# Designing a minibinder against a LAGLIDADG homing endonuclease domain

A tryptophan on a β-strand is the landmark of this site, offering a broad aromatic face among small residues, lysines and arginines. The target is a LAGLIDADG homing endonuclease domain-containing protein from the DPANN group, and the binder is an 88-residue miniprotein. All structures and effects here are computed predictions, and none has been confirmed by experiment.

Target sequence: MEKEEMSPELARVHAHLCGDGSSCIWKTKEKDRKFRAVIGYYNKNQKLLDKFRSDFSKLFEVKMKMRENKEVCVKSIRIFTELRERFGDFGSRKWRIPLEIKEANKELKLEWMTAFFEDEAYHEKRYNRLKTKSVNYNGLKDIKEMLSSLNIECSLTGPNCDSSFYLTIPKFDLIRDFEGFTKEPARQASRKALKV

Starting design: MEKEILAIEFKEDDKKYRAYAYRNEEDPNYIIARLEVYKKGKLEAVFTFSVDKDTGDVYVESDGDDDTVFDHHGVLKQAANRILNKLR

Computed backbone of the complex, before any changes:
Amino acid sequence: MEKEEMSPELARVHAHLCGDGSSCIWKTKEKDRKFRAVIGYYNKNQKLLDKFRSDFSKLFEVKMKMRENKEVCVKSIRIFTELRERFGDFGSRKWRIPLEIKEANKELKLEWMTAFFEDEAYHEKRYNRLKTKSVNYNGLKDIKEMLSSLNIECSLTGPNCDSSFYLTIPKFDLIRDFEGFTKEPARQASRKALKV
Amino acid sequence: MEKEILAIEFKEDDKKYRAYAYRNEEDPNYIIARLEVYKKGKLEAVFTFSVDKDTGDVYVESDGDDDTVFDHHGVLKQAANRILNKLR
């Protein structure tokens, strides 16, 4: 058994599944009662949805269904199991940065973080900083360690009153590694923080 | 003995949803849940499922067909998230 080498597409797909991904596992009283799974990615930004669908389809040679211009999804217990076995849980409370990314070259590290920040970060332009809120302290600590490996300082603060933590990258507009990064208005980050 | 610990209601588009949570005495890491789907005042679907308290993963056991569960996967996840947020 040979797993595929880490690629920019796989790094982005995994990061988005950790950010705004979803999964639902079910079985019915059908003859064999085998588990079924759906893997989905939700975002109101059509550009992010289309990019995720393209990356995912290239990686797994499947066609993802677009639902109500808000979600791309596919039914596949095979792909779900493969991702889960290789990278562990990718739910909002338990996601981790894979060792394959932590030990990867700069390009792959940036692909993962950029994709995750597109989903989860809030860009406070008035204060020149990027903030990410999550209940997953260990996941945020992974991000801090990975930023440190690129000589990018950040703070990890909390717990907040809702048991979440903040990762904050100061002087974000000066960081050339994220030059050109754009982010949707804060509404998405605020809503996502409430969910965690 | 199934003891309801939470009941919530929410709406999306032209449907109303009632979600119920119950204590799982066999495995405290999971919440037992039920989702009722109403369209125009009529019960359209019912799902019984489990929610992992740590990940929010949804595990559905249903008498219905596969397409019905697939069509509702988004609202099942939303119901799970709402339950977990209320029980926090």

The binder's fifth strand pairs with the target's backbone at Ile25, while its helix lies across the target's Cys24, Trp26 and Val38. Each trial mutates the working design, the best so far, and is judged against it.

## Trial 1: His73 to Val, Lys77 to Asn, Ala80 to Arg

Problem: What do these three helix mutations do?

Solution: The variant is a poorer predicted binder and is discarded. The binder's His73 originally hydrogen-bonds to the target's Arg67 and Glu71, which valine cannot do, while Lys77 and Ala80 contribute little. No reliable pose emerges, so the cause remains open.

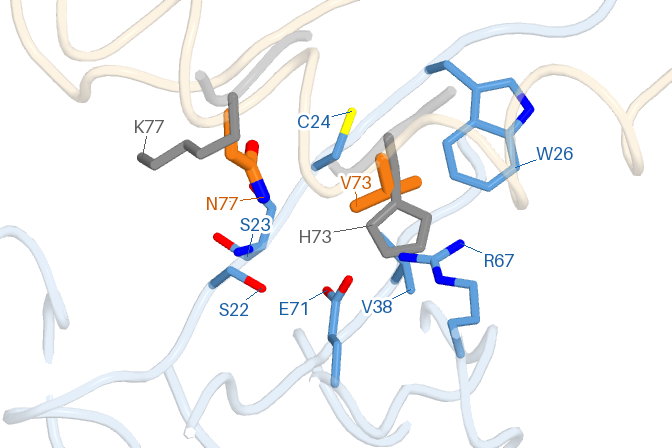
His73 to Val and Lys77 to Asn near the target's Ser22, Cys24, Arg67 and Glu71, with old side chains gray, new ones orange and target residues blue. Throughout, dashed lines are the polar contacts of just the one model drawn; a bond that most other predictions lack is treated as absent in the text.

## Trial 2: Asp66 to Glu, His73 to Val, Gly74 to His, Lys77 to Asn

Problem: How does this overlapping set of helix mutations fare?

Solution: Predicted affinity rises sharply, and this becomes the working design. Val73 gives up histidine's hydrogen bonds but nestles against the target's Ser22, Ser23, Cys24 and Val38. Asn77 hydrogen-bonds to the Ser23 backbone, which lysine only brushed. His74 reaches the target's Tyr42, and Glu66 keeps the salt bridge to Arg36 while losing the one to Lys75.

A closer fit plausibly helps, but no single mutation can be credited. Val73 and Asn77 also appear in trial 1, so their context matters.

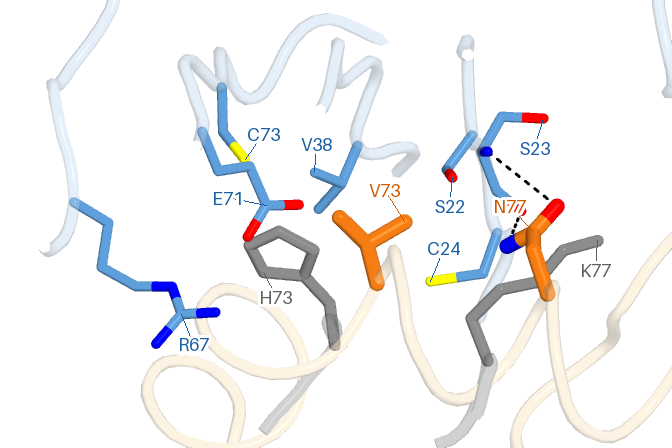
His73 to Val and Lys77 to Asn beside the target's Ser22, Ser23, Cys24 and Val38.

## Trial 3: Glu12 to Ile, Asn81 to His, Arg82 to Thr

Problem: What follows from mutating the first strand and the later helix?

Solution: The variant underperforms in silico and is dropped. Binder position 12 skims the target's Tyr42 either way. His81 hydrogen-bonds to the backbone of the target's Lys195, whereas asparagine grazed Ser92 and Arg93, and Thr82 brushes Leu194. These contacts do not explain the decline.

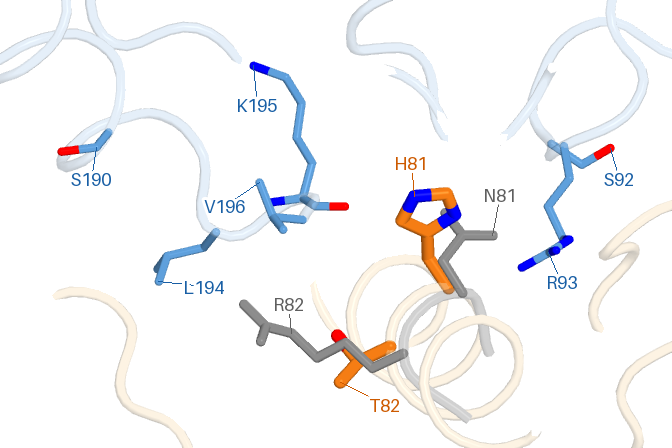
Asn81 to His and Arg82 to Thr with the target's Ser92, Arg93, Leu194 and Lys195.

## Trial 4: Glu66 to Lys

Problem: What does reversing this helix charge do?

Solution: Predicted affinity is essentially unchanged, and Glu66 stays. Lysine trades the salt bridge with the target's Arg36 for a like-charge encounter, yet still rests on Trp26. Contact with the ring may matter more here than charge.

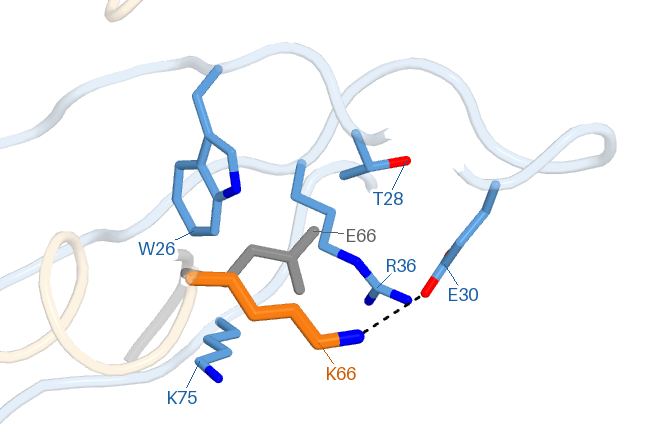
Glu66 to Lys beside the target's Trp26 and Arg36.

## Trial 5: Asp57 to Ser, Glu66 to Asp, Leu76 to Ile, Arg82 to Val

Problem: How do one fifth-strand and three helix mutations combine?

Solution: They give a poorer predicted binder, which is set aside. Ser57 reduces a salt bridge with the target's Arg84 to a hydrogen bond. Asp66 hydrogen-bonds to Trp26 but no longer pairs with Arg36. Ile76 loses a faint touch on the target's Cys24, and Val82 picks up Leu194. Weaker charge pairing could contribute, though trial 4 argues against blaming the Arg36 bridge alone.

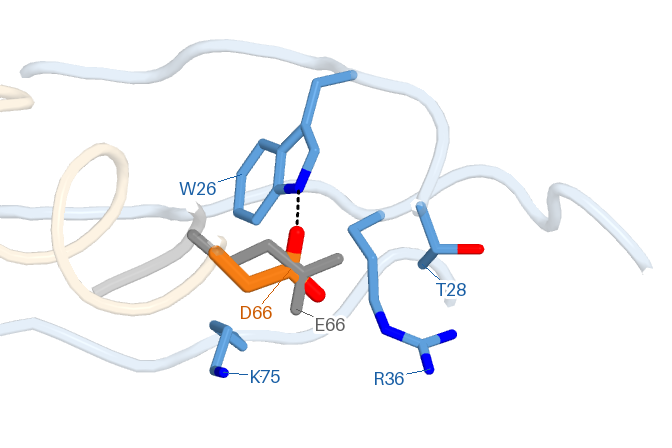
Glu66 to Asp with the target's Trp26, Arg36 and Lys75.

## Trial 6: Phe70 to Tyr

Problem: What does a hydroxyl on this helix residue change?

Solution: The two perform about equally in silico, so Phe70 stays. Tyrosine keeps the ring's contacts with the target's Val38, Lys65, Cys73, Val74 and Lys75, and adds a hydrogen bond to the Cys73 backbone. That bond may merely replace one to water.

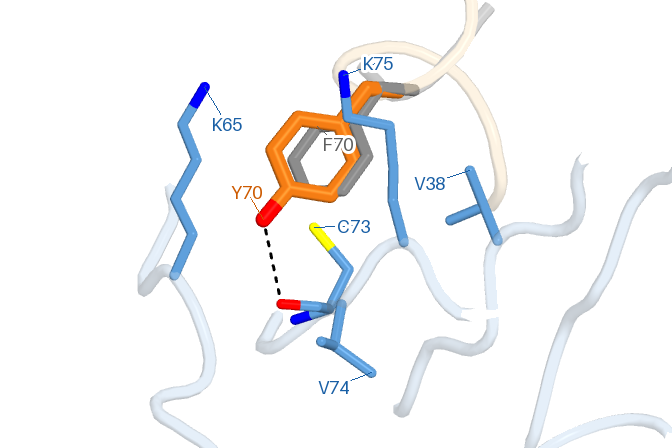
Phe70 to Tyr against the target's Val38, Lys65, Cys73 and Lys75.

## Trial 7: Glu12 to Asn, Val60 to Ile, Asn77 to Phe

Problem: What happens when two strands and the helix change together?

Solution: Predicted affinity falls steeply, and the variant is discarded without a trustworthy pose. The binder's Glu12 had little contact, but Val60 touched the target's Cys24, and Asn77 bonded to the Ser23 backbone. Phenylalanine cannot make that bond, and added bulk at 60 or 77 may crowd the strand; neither effect is isolated.

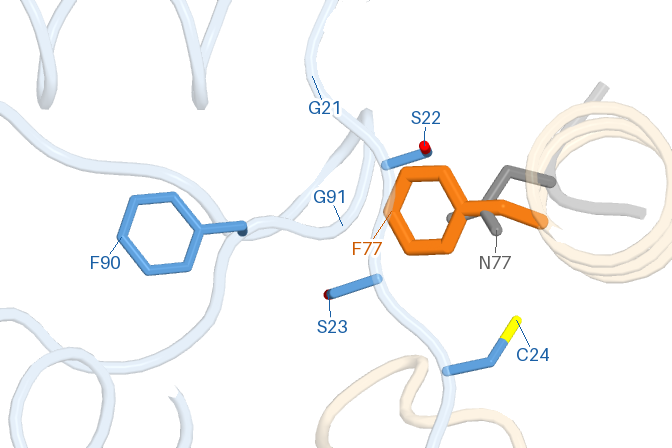
Asn77 to Phe near the target's Ser22, Ser23 and Cys24.

## Trial 8: Leu76 to Ala

Problem: What does shortening this helix side chain do?

Solution: The result is a far poorer predicted binder with no dependable pose, so Leu76 stays. Leucine only grazes the target's Cys24, too little to explain the loss. It may instead brace the binder's helix against its own sheet.

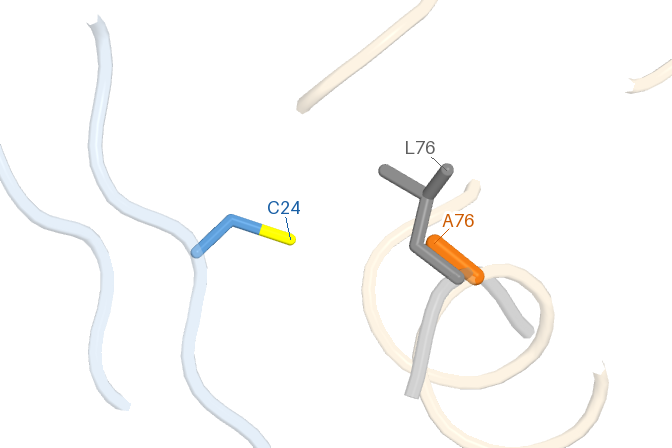
Leu76 to Ala near the target's Cys24.

## Trial 9: Phe70 to Ala

Problem: What does removing this helix ring do?

Solution: Predicted affinity rises, and Ala70 joins the working design. Alanine still touches the target's Val38 and Lys75 but gives up Lys65, Cys73 and Val74. Since phenylalanine and tyrosine fare alike, a small residue perhaps lets the helix settle more comfortably than either ring does.

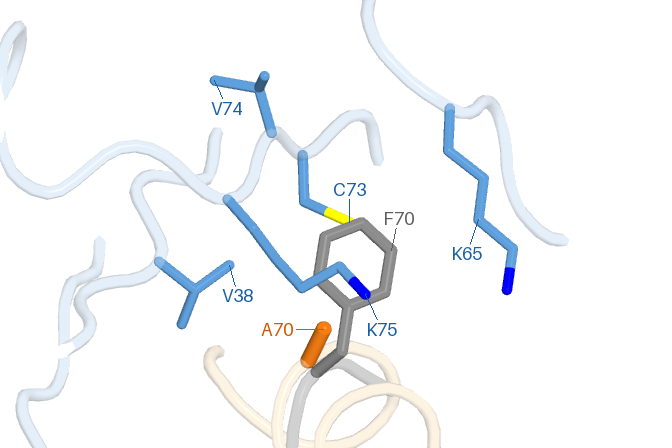
Phe70 to Ala with the target's Val38, Lys65, Cys73 and Lys75.

## Trial 10: Tyr59 to Ile

Problem: How does a branched side chain fare in the fifth strand?

Solution: Predicted affinity holds steady, and Tyr59 stays. Tyrosine leans on the target's Ile25, which isoleucine scarcely reaches. That contact seems dispensable, or isoleucine's preference for strands compensates.

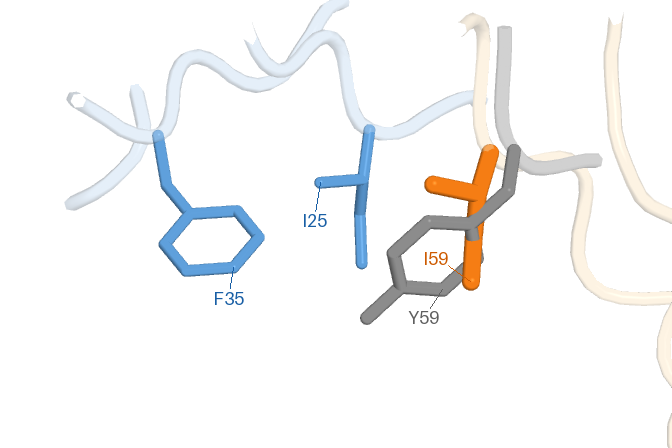
Tyr59 to Ile beside the target's Ile25.

## Trial 11: Val69 to Ile

Problem: What does one more carbon at this helix position do?

Solution: Ile69 outperforms valine in silico and is carried forward. Both touch the target's Trp26, but isoleucine probably covers the ring better and also suits a helix better. Nearby, the binder's Glu66 gains a hydrogen bond to Trp26, and its Asp63 a salt bridge to Lys29.

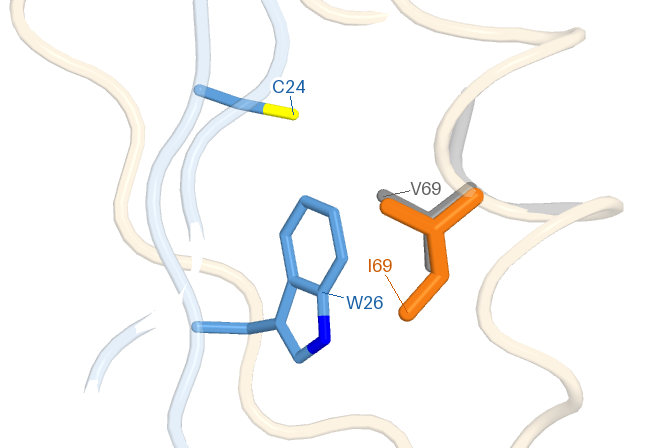
Val69 to Ile with the target's Cys24 and Trp26.

## Trial 12: Glu66 to Ser, Asp67 to Ser, His74 to Gln, Leu84 to Phe

Problem: How do these four mutations along the helix fare?

Solution: The variant badly underperforms in silico and is dropped. The serines remove acids that paired with the target's Arg36 and Lys75. The other mutations replace side chains resting on its Tyr42 and Arg93. Without a credible pose, the loss cannot be apportioned.

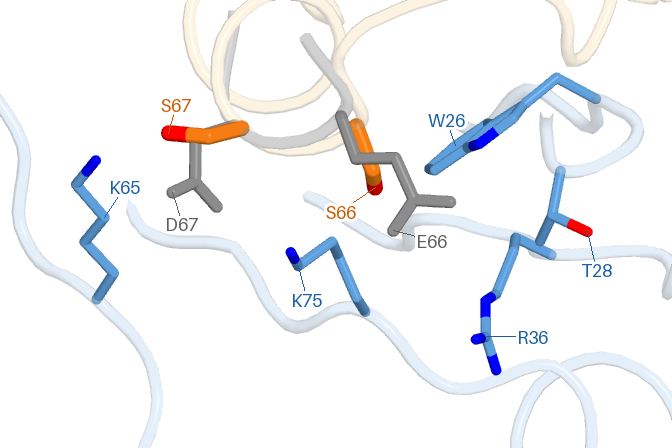
Glu66 to Ser and Asp67 to Ser, laid onto the earlier design's pose, near the target's Trp26, Arg36 and Lys75.

## Trial 13: Asp63 to Ala, Glu66 to Ala, Asp67 to Glu

Problem: What follows from altering the acids around the start of the helix?

Solution: Predicted affinity falls, and the working design stands. Ala63, in the loop, loses the salt bridge to the target's Lys29. Ala66 still touches Trp26 but loses its hydrogen bond to the ring and its pairing with Arg36. Glu67 adds a bridge to the target's Lys65 alongside Lys75, apparently too little to compensate.

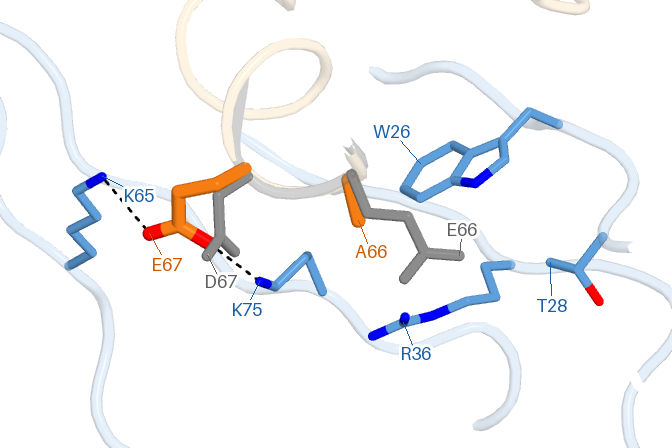
Glu66 to Ala and Asp67 to Glu among the target's Trp26, Arg36, Lys65 and Lys75.

## Trial 14: Gly56 to Gln, Ala80 to Arg, Arg88 to Gln

Problem: How do mutations in the fifth strand, helix and tail combine?

Solution: They yield a better predicted binder, the new working design. Glycine hardly met the target, but Gln56 lies along its Gly91, Arg93 and Lys94 and hydrogen-bonds to the backbone of Ser92 and Arg93. Arg80 only skims that loop. Gln88 rests against Arg93, whereas arginine bonded to the target's Ser163. Gln56 is a plausible contributor, since an amide suits exposed backbone, but it is not tested alone.

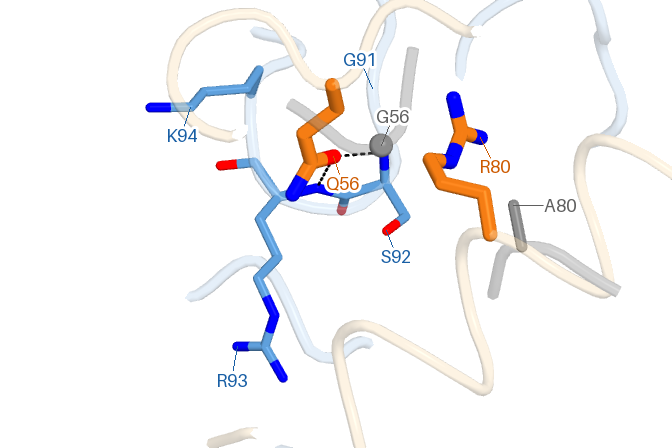
Gly56 to Gln and Ala80 to Arg beside the target's Gly91, Ser92, Arg93 and Lys94.

## Trial 15: Asp54 to Glu, Val60 to Tyr, Asp63 to Glu

Problem: What do larger side chains in and around the fifth strand do?

Solution: Predicted affinity drops sharply, and the variant is discarded. Glu54 keeps the backbone hydrogen bond to the target's Lys94, while Glu63 touches Lys29 but loses the backbone bond there. Tyr60 still pairs with Ile25 but meets Trp26 instead of Cys24. Trial 7 also enlarges position 60, suggesting limited room, though both trials include other mutations.

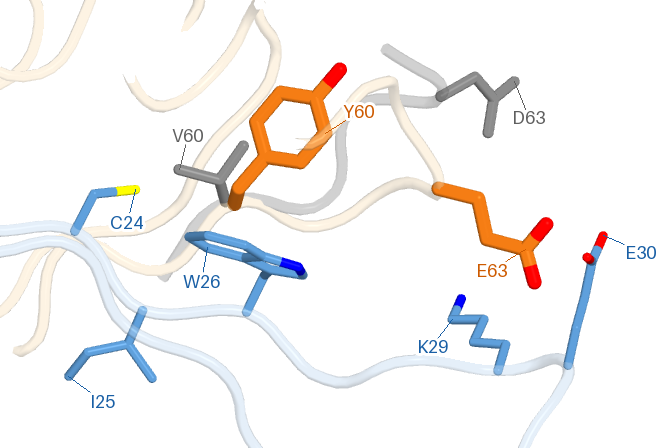
Val60 to Tyr and Asp63 to Glu near the target's Cys24, Ile25, Trp26 and Lys29.

## What this target wants

The best design comes from trial 14 and retains the mutations of trials 2, 9 and 11. It is a far better predicted binder than the start, with a confidently modelled interface.

Final design: MEKEILAIEFKEDDKKYRAYAYRNEEDPNYIIARLEVYKKGKLEAVFTFSVDKDTQDVYVESDGDEDTIADHVHVLNQARNRILNKLQ

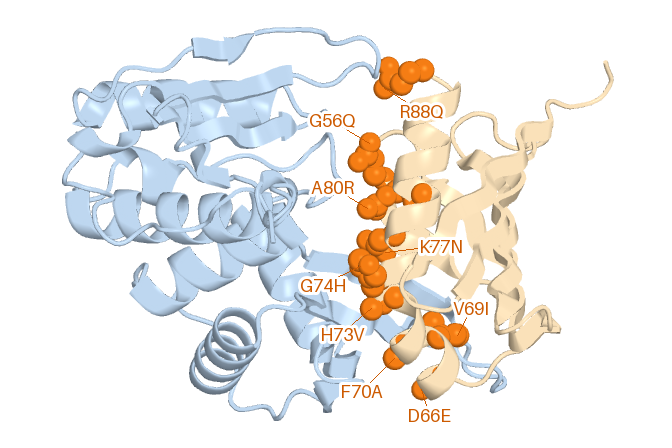
The final complex, with the target pale blue, the binder pale orange and side chains that differ from the start as orange spheres.

The predictions favor a binder strand, through Val58 and Val60, paired with the target's Ile25, and a helix with modest hydrophobic side chains: Ile69 on Trp26, Ala70 on Val38, and Val73 on Cys24 and Val38. Single mutations support Ile69, Ala70 and keeping Leu76.

Grouped mutations favor amides at binder positions 56 and 77 facing target backbone, and His74 against Tyr42. They also favor keeping acids at 57, 63 and 67 near the target's Arg84, Lys29 and Lys75. Position 66 accepts long side chains of either charge against Trp26, and position 59 accepts tyrosine or isoleucine.

The predictions argue against alanine at 76 and aromatic rings at 70, and, less certainly, against bulk at 60 or 77 and removing several acids at once.